# Fitting a minibinder to a CYTH domain-containing protein

The target is a CYTH domain-containing protein from Streptosporangiaceae, possibly shown here as a single domain.

Target sequence: MIVTYTPQGGTEETWDYKQADLTSAEAELVEDATGLTIDEFEVDLMKGRVKCKRALLWLHMRKEHPNLRFSEVDFKVGDLKTEFDREEKRELRERLEKSGLSGPQLEMALKLLADDEPDEPKPVKSPKKDSGATDA

Starting binder, 94 residues: GVEKKLESFIKAFLQFLKFEGRYIDGDEEFEDDEISKKLAELYAKMLEFMDEDVFEKKYSSGDENDGKVEKAENFVDDQMDELLELIKKKKKKQ

The two are predicted to dock like this:
């Protein structure tokens, strides 16, 4: 999962969140703060639950601020966005071939899973994700 | 617009597909079809959505289409809540 945080007046940050890369301590921090198991946390993230977005941002910020409390993290909800990462997109394209989806539905799903290489006219062009120096 | 609502359906379908892979690739914790059944229901609903073009109506009669849009969004939310319940059940049986 690619997380993009654009604070007002600050620099946009982009990082990759992978459940498999969590340490046990990090997983417990998220579970304690949200009251969710890690898998429940991921589903509620998909639904856009604010508490889960806060936990994502908090977990990231703790890398430089280990004593940061969950309650001290405040942000505008619209400033934090999530996307499928490159590995997730590749895996989903493979499963999509077996899913029985066809026609215009398949075309739109493949468009959402498109690789972010050179034809990346999206806002990530401002080298948020190695897309170059200029926005399209 | 219709494109954004359809995009939400497809994102939900892709998230279910992701979780199907996580739970099935291991030990078939979902016996044969619980998540696959929900994927089929999501797909069927998505087909209704795209075929009818309810959000890109060329004429005004919005009330009945608004109800259909709301039912589709509620269906996606309900499927996500059922995914949560499936996850809770599997965790309890561990």
């Amino acid at each position: 999962m690619i997380v993009t945080y654009t604070p007002q007046g600050g620099t946009e940050e982009t990082w990759d969140y992978k459940q498999a890369d969590l340490t046990s301590a990090e997983a417990e921090l998220v579970e304690d703060a949200t009251g969710l198991t890690i898998d429940e946390f991921e589903v509620d993230l998909m639904k856009g639950r604010v508490k889960c977005k806060r936990a994502l941002l908090w977990l990231h910020m703790r890398k430089e601020h280990p004593n940061l409390r969950f309650s001290e993290v405040d942000f505008k909800v619209g400033d934090l966005k999530t996307e499928f990462d490159r590995e997730e997109k590749r895996e989903l394209r493979e499963r999509l071939e077996k899913s029985g989806l066809s026609g215009p539905q398949l075309e739109m799903a493949l468009k959402l899973l498109a690789d972010d290489e050179p034809d990346e006219p999206k806002p990530v062009k401002s080298p948020k994700k190695d897309s170059g120096a200029t926005d399209a | 617009g219709v494109e954004k609502k359809l995009e939400s359906f497809i994102k939900a379908f892709l998230q279910f597909l992701k979780f199907e892979g996580r739970y099935i690739d291991g030990d078939e914790e979902f016996e044969d079809d619980e998540i696959s059944k929900k994927l089929a229901e999501l797909y069927a609903k998505m087909l209704e959505f795209m075929d009818e073009d309810v959000f890109e109506k060329k004429y005004s009669s919005g009330d009945e289409n608004d109800g259909k849009v709301e039912k589709a969004e509620n269906f996606v939310d309900d499927q996500m809540d059922e995914l949560l319940e499936l996850i809770k059940k599997k965790k309890k049986k561990q």

The site is largely helical, spanning target residues 37–47 and 84–113, and mixes hydrophobic and charged side chains. The binder faces it with helices 1, 2 and 4.

All structures and effects come from computational prediction, not measurement. Each candidate is compared with its parent, the best design so far. Residues belong to the binder unless assigned to the target.

## 1. Positions 7 and 15

The candidate has glutamine in place of Glu7 and isoleucine in place of Gln15, both in helix 1. Glu7 rests on target Leu112, and Gln15 on target Met46 and Phe84.

The modelled interaction gets stronger, and this becomes the parent. Gln7 adds target Met108, while Ile15 meets target Met46 and Lys47. Isoleucine plausibly suits these long carbon chains, though either change could be responsible.

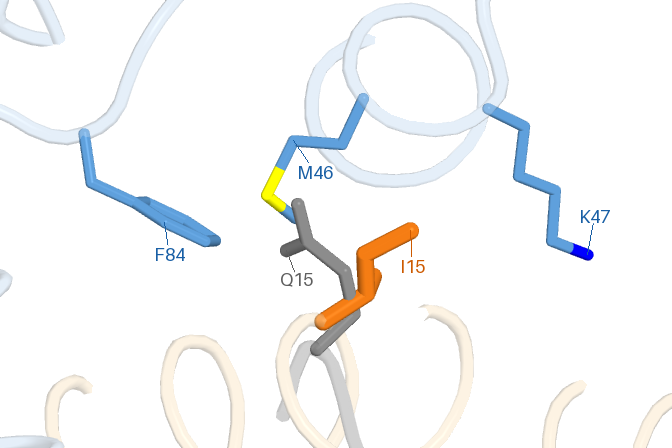
Isoleucine in place of Gln15 beside target Met46, Lys47 and Phe84, with the old side chain gray, the new orange and the target blue. In every panel, a dashed line is a polar contact in that particular model; only those that persist from model to model count as bonds in the text.

## 2. Positions 3, 22 and 91

Aspartate stands in place of Glu3, methionine in place of Arg22 and histidine in place of Lys91. Glu3 grazes target Met108, Arg22 bonds to target Gln19 and Glu42, and Lys91 pairs with target Asp39.

These changes are expected to reduce affinity. Met22 lies against target Asp39 and Glu42, while Asp3 and His91 find no steady partner. Losing two salt bridges at an acidic patch is the likely cost.

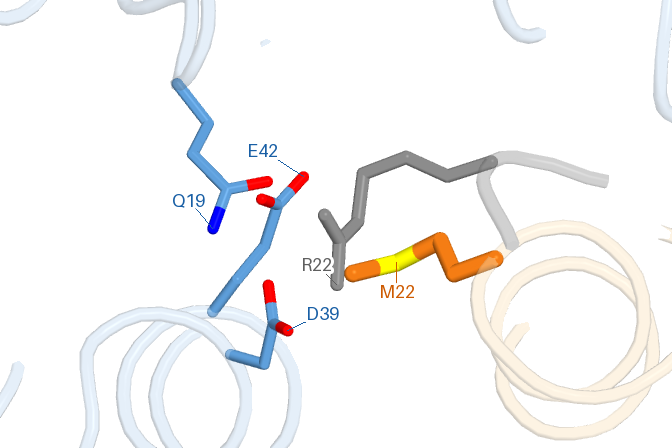
Methionine in place of Arg22, with target Gln19, Asp39 and Glu42.

## 3. Positions 15 and 88

Glutamine returns in place of Ile15, which touches target Met46 and Lys47. Helix 4 takes tyrosine in place of Lys88, a neighbor of target Thr37.

The modelled interaction gets far weaker, with no reliable binding arrangement. The starting design accommodates Gln15, so suspicion falls on the bulky tyrosine or the combination.

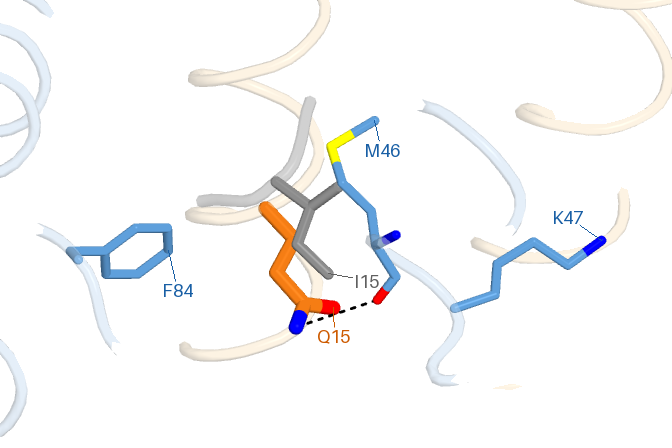
Glutamine in place of Ile15, with target Met46, Lys47 and Phe84.

## 4. Positions 10, 19 and 25

This candidate carries tryptophan in place of Ile10, lysine in place of Phe19 and tyrosine in place of Asp25. Ile10 nestles among target Met108, Ala109 and Leu112, Phe19 covers target Asp39 and Val43, and Asp25 pairs with target Arg95.

Predicted affinity falls sharply, and the binder's placement becomes uncertain. Crowding at 10, charge against a valine and a lost salt bridge could each contribute.

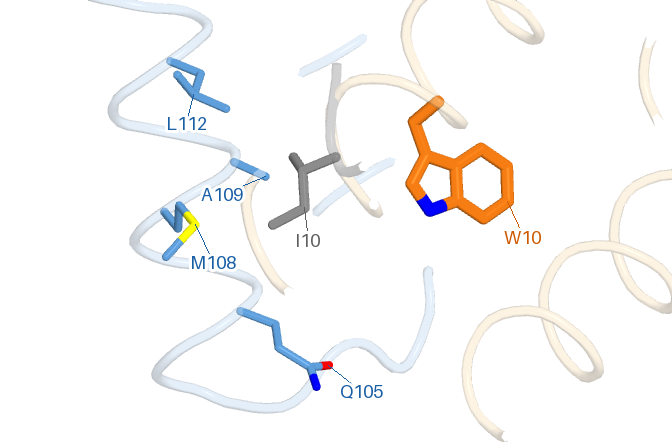
Tryptophan in place of Ile10, overlaid on the parent's pose, with target Gln105, Met108, Ala109 and Leu112.

## 5. Positions 3, 19 and 50

The changes are aspartate in place of Glu3, serine in place of Phe19 and histidine in place of Met50. Glu3 brushes target Met108, Phe19 lies over target Asp39 and Val43, and Met50 contacts target Leu101 and Gln105.

A much weaker interaction is predicted, without a dependable pose. Candidate 2 still docks with Asp3, so the two lost hydrophobic side chains are likelier causes.

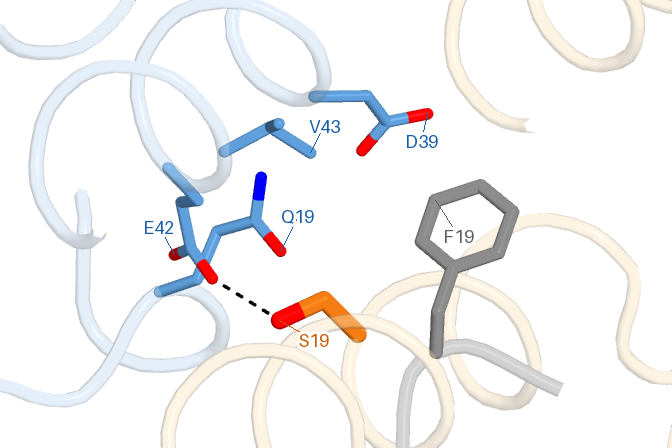
Serine in place of Phe19, with target Gln19, Asp39, Glu42 and Val43.

## 6. Positions 10 and 15

Here leucine is in place of Ile10, which meets target Met108, Ala109 and Leu112. Tyrosine is in place of Ile15, beside target Met46 and Lys47.

The pair is expected to reduce affinity greatly, and no credible complex emerges. Both newcomers are largely hydrophobic, so shape may be the difficulty.

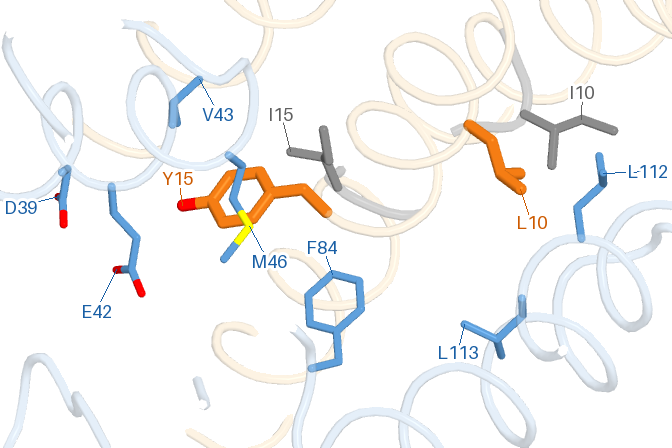
Tyrosine in place of Ile15 and leucine in place of Ile10, with target residues including Met46, Phe84 and Leu112.

## 7. Positions 13 and 55

Methionine appears in place of Phe13, which sits on target Leu96 and Leu101. Helix 3 has leucine in place of Phe55, which touches target Pro104.

Predicted affinity is about the same, and the parent stays. The binder shifts, bringing Met13 to target Leu92 and leaving Leu55 unengaged. New contacts from Val2 and Leu6 may offset the losses.

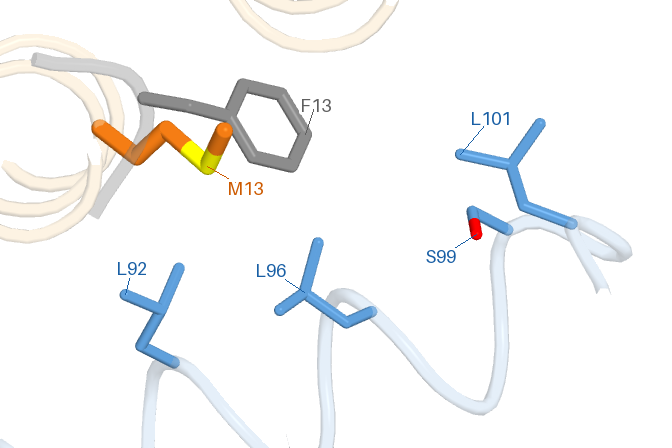
Methionine in place of Phe13, with target Leu92, Leu96, Ser99 and Leu101.

## 8. Positions 19 and 47

The candidate has proline in place of Phe19 and threonine in place of Leu47. Phe19 contacts target Asp39 and Val43, and Leu47, in helix 2, contacts target Leu101.

The modelled interaction weakens drastically, leaving the pose unresolved. Proline probably disturbs helix 1, and threonine offers less hydrophobic surface.

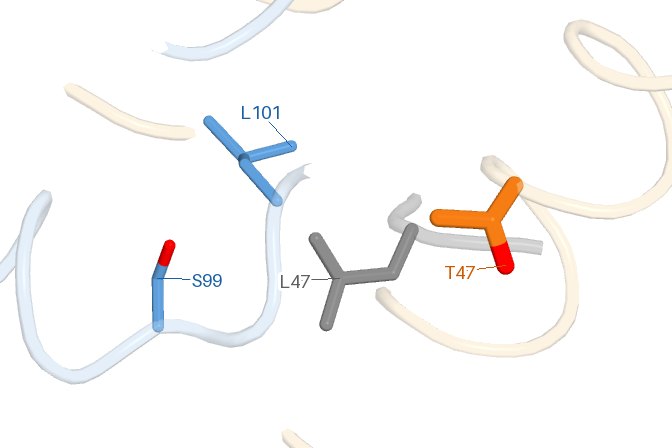
Threonine in place of Leu47, overlaid on the parent's pose, with target Ser99 and Leu101.

## 9. Positions 13 and 91

Glutamine goes in place of Phe13, against target Leu96 and Leu101, and serine in place of Lys91, the partner of target Asp39.

Expected affinity drops steeply, with no trustworthy placement. Candidate 2 docks without the Lys91 salt bridge, which points toward the polar amide among leucines.

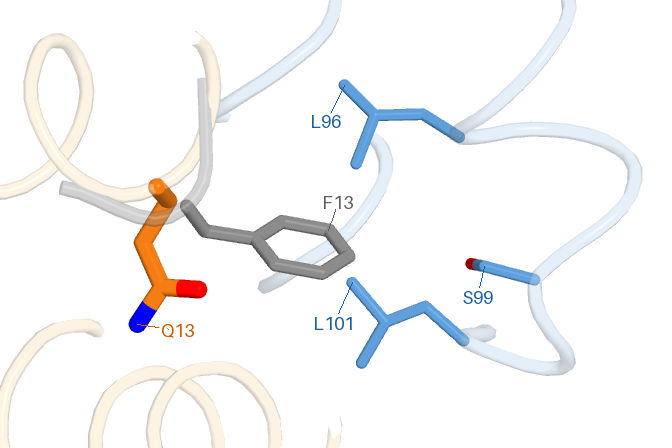
Glutamine in place of Phe13, with target Leu96, Ser99 and Leu101.

## 10. Position 19

The sole change is methionine in place of Phe19, over target Asp39 and Val43.

It is expected to enhance affinity and is carried forward. Met19 keeps both partners, Ile15 gains target Val43 and Glu52 reaches target Pro104, although Arg22 loses its hydrogen bond to target Gln19. A flexible hydrophobic chain may let the helix settle more closely.

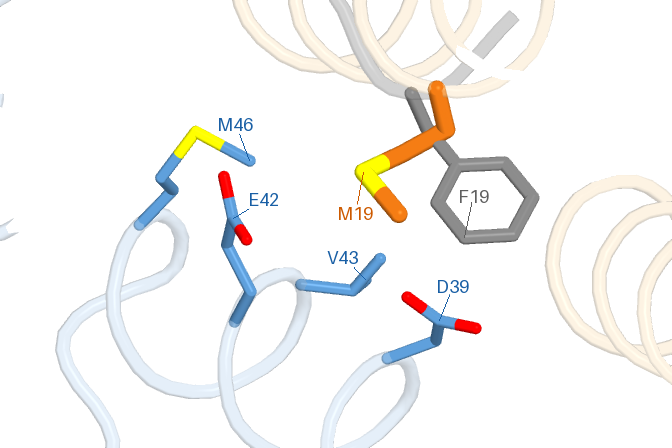
Methionine in place of Phe19, with target Asp39, Glu42, Val43 and Met46.

## 11. Positions 21 and 91

Isoleucine is in place of Gly21, which scarcely reaches target Arg95, and arginine in place of Lys91, paired with target Asp39.

The modelled interaction is essentially unchanged, so neither is kept. Ile21 meets target Leu92 and Arg95, while Arg91 retains the salt bridge and hydrogen-bonds to target Gln19. Contacts lost by Leu6, Leu14 and Glu52 may cancel these gains.

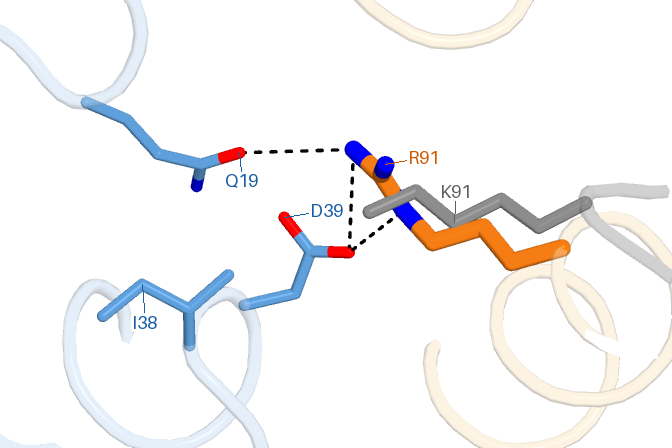
Arginine in place of Lys91, with target Gln19, Ile38 and Asp39.

## 12. Positions 21, 43 and 93

This candidate combines isoleucine in place of Gly21, lysine in place of Tyr43 and alanine in place of Lys93. Gly21 skims target Arg95, Tyr43 touches target Ser99, and Lys93 has no steady partner.

The modelled interaction strengthens, giving a new parent. Ile21 spans target Glu91, Leu92 and Arg95, Lys43 keeps target Ser99, and Ala93 remains unengaged. Filling the space at 21 may help, but candidate 11 shows that it guarantees no gain.

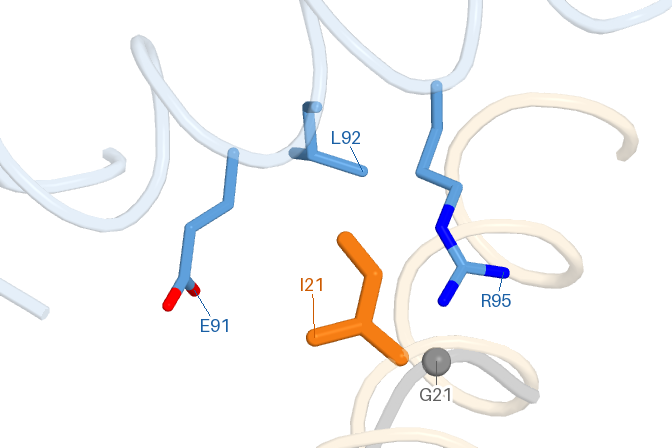
Isoleucine in place of Gly21, with target Glu91, Leu92 and Arg95.

## 13. Positions 21 and 84

Glycine returns in place of Ile21, which covers target Glu91, Leu92 and Arg95. Lysine stands in place of Leu84, which rests on target Asp39, Glu40 and Val43.

The combination is expected to reduce affinity. Lys84 gains a salt bridge to target Asp44, but Gly21 makes little contact and Glu20 parts from target Arg95. The new charge pair apparently cannot repay these losses.

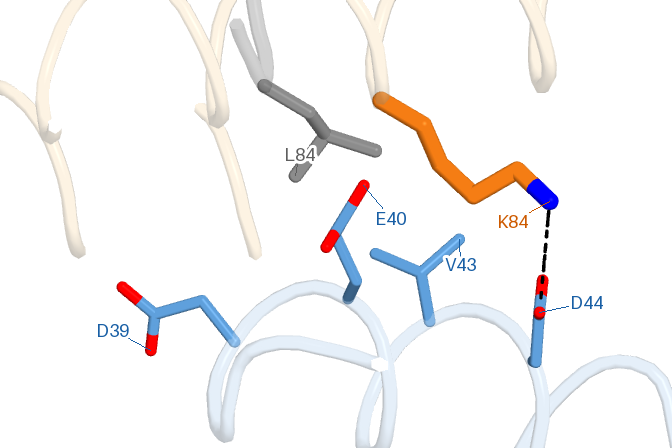
Lysine in place of Leu84, with target Asp39, Glu40, Val43 and Asp44.

## 14. Positions 14, 21 and 23

The changes are isoleucine in place of Leu14, glycine in place of Ile21 and phenylalanine in place of Tyr23. Leu14 touches target Leu96, Ile21 spans target Glu91, Leu92 and Arg95, and Tyr23 hydrogen-bonds to target Asp39.

Predicted affinity holds level, and the parent remains. Ile14 adds target Phe84 and Leu92, and Phe23 leans on target Asp39, perhaps compensating for the space opened at 21.

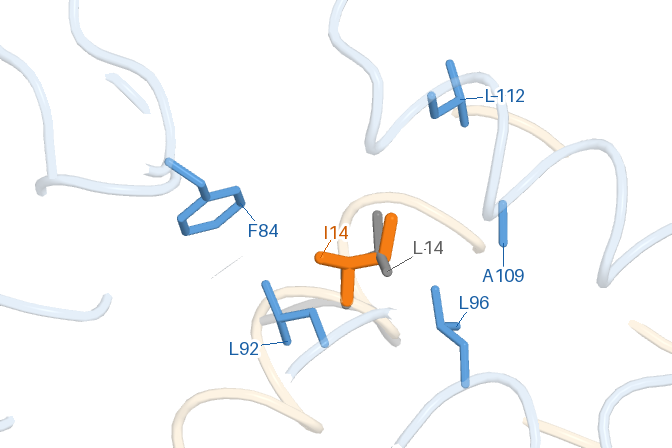
Isoleucine in place of Leu14, with target Phe84, Leu92, Leu96, Ala109 and Leu112.

## 15. Positions 13 and 87

Leucine is in place of Phe13, which contacts target Leu96, Ser99 and Leu101. Valine is in place of Ile87, which only grazes target Asp39.

The modelled interaction gets much weaker. Val87 stays peripheral, while Leu13 merely brushes target Leu101. Leucine probably lacks the reach to fill the ring's space.

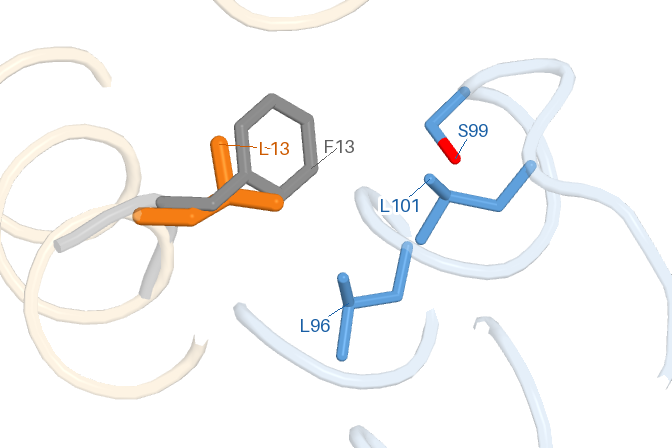
Leucine in place of Phe13, with target Leu96, Ser99 and Leu101.

## 16. Positions 6, 15 and 18

The candidate has valine in place of both Leu6 and Ile15, and leucine in place of Lys18. Leu6 meets target Gln105 and Met108, Ile15 meets target Met46 and Lys47, and Lys18 pairs with target Glu88 amid hydrophobic neighbors.

Lower affinity is predicted. Val6 loses target Gln105, Val15 trades target Lys47 for Phe84, and Leu18 keeps its neighbors without the salt bridge. Shorter reach and lost charge may both matter.

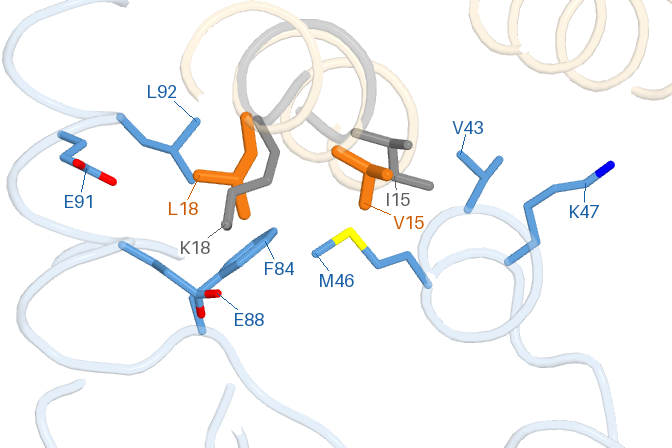
Leucine in place of Lys18 and valine in place of Ile15, with target residues including Met46, Phe84 and Glu88.

## 17. Positions 13, 15 and 21

Tyrosine goes in place of Phe13, Ile15 and Ile21, which lie on the target around Leu96, Met46 and Leu92 respectively.

The modelled interaction gets weaker. Tyr13 hydrogen-bonds to the target's Ser99 backbone but loses Leu96, Tyr15 meets target Met46 and Phe84, and Tyr21 keeps only target Arg95. The larger rings seem to fit less closely. Since Tyr15 permits docking here, Leu10 becomes the stronger suspect in candidate 6.

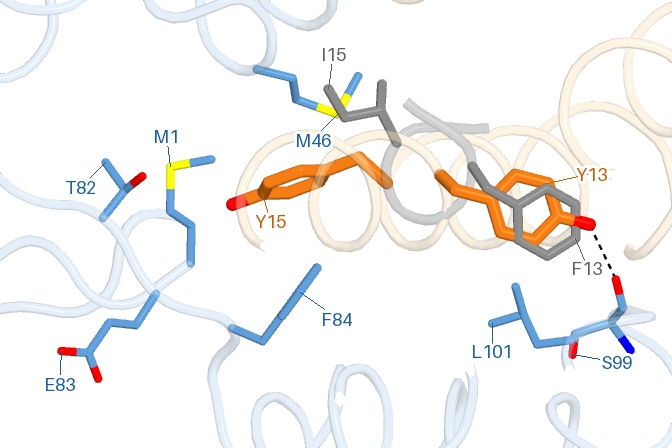
Tyrosine in place of Ile15 and Phe13, with target residues including Met46, Phe84, Ser99 and Leu101.

## 18. Positions 23 and 88

Phenylalanine stands in place of Tyr23, hydrogen-bonded to target Asp39, and leucine in place of Lys88, beside target Thr37.

The changes are expected to enhance affinity, and both are kept. Phe23 covers target Asp39 and Val43, and Leu88 also meets target Asp39. Lys18 gains a salt bridge to target Glu91 as Lys91 loses its own. Added hydrophobic contact may outweigh the lost polar bonds.

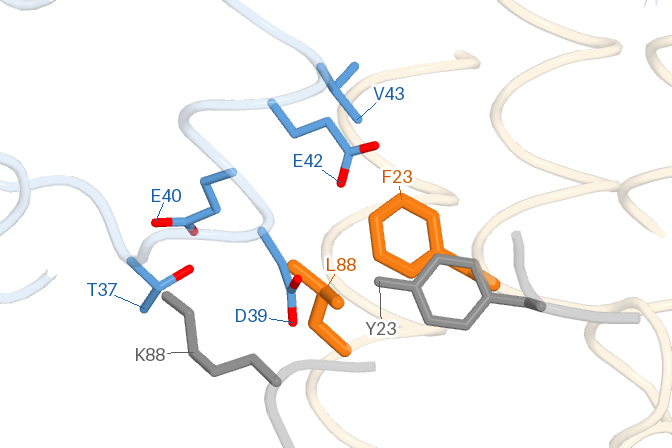
Phenylalanine in place of Tyr23 and leucine in place of Lys88, with target Thr37, Asp39, Glu40, Glu42 and Val43.

## What the target asks of a binder

Candidate 18 is the best design, with a confidently modelled interface and far stronger predicted binding than the start.

Final sequence: GVEKKLQSFIKAFLIFLKMEIRFIDGDEEFEDDEISKKLAELKAKMLEFMDEDVFEKKYSSGDENDGKVEKAENFVDDQMDELLELILKKKKAQ

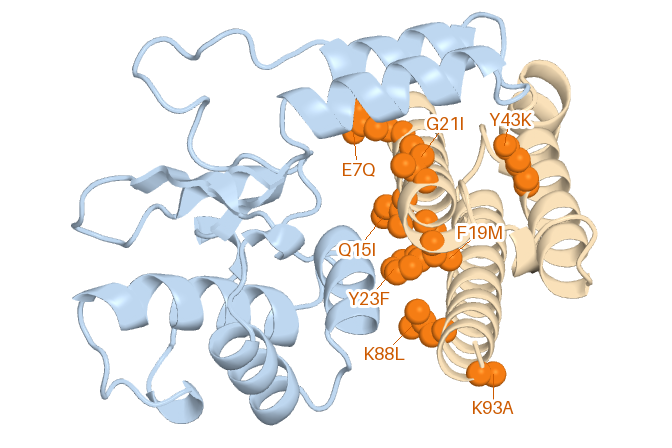
The final complex, with the target pale blue, the binder pale orange and side chains differing from the start as orange spheres.

The predictions favor a closely fitted hydrophobic face on helix 1. Ile10 meets target Met108 and Ala109, Phe13 spans target Leu96 and Leu101, and Ile15 rests on target Met46. Met19, Phe23 and Leu84 cover target Val43, while Leu47 and Met50 cover target Leu101. Only methionine at 19 is tested alone.

Complementary charges border this face: Lys18 for target Glu88 and Glu91, Arg22 for target Asp39 and Glu42, and Glu20 and Asp25 for target Arg95.

The models argue against combinations that reshape Ile10, put leucine or glutamine at 13, place polar residues or proline at 19, or remove the positive charge at 18 or 22.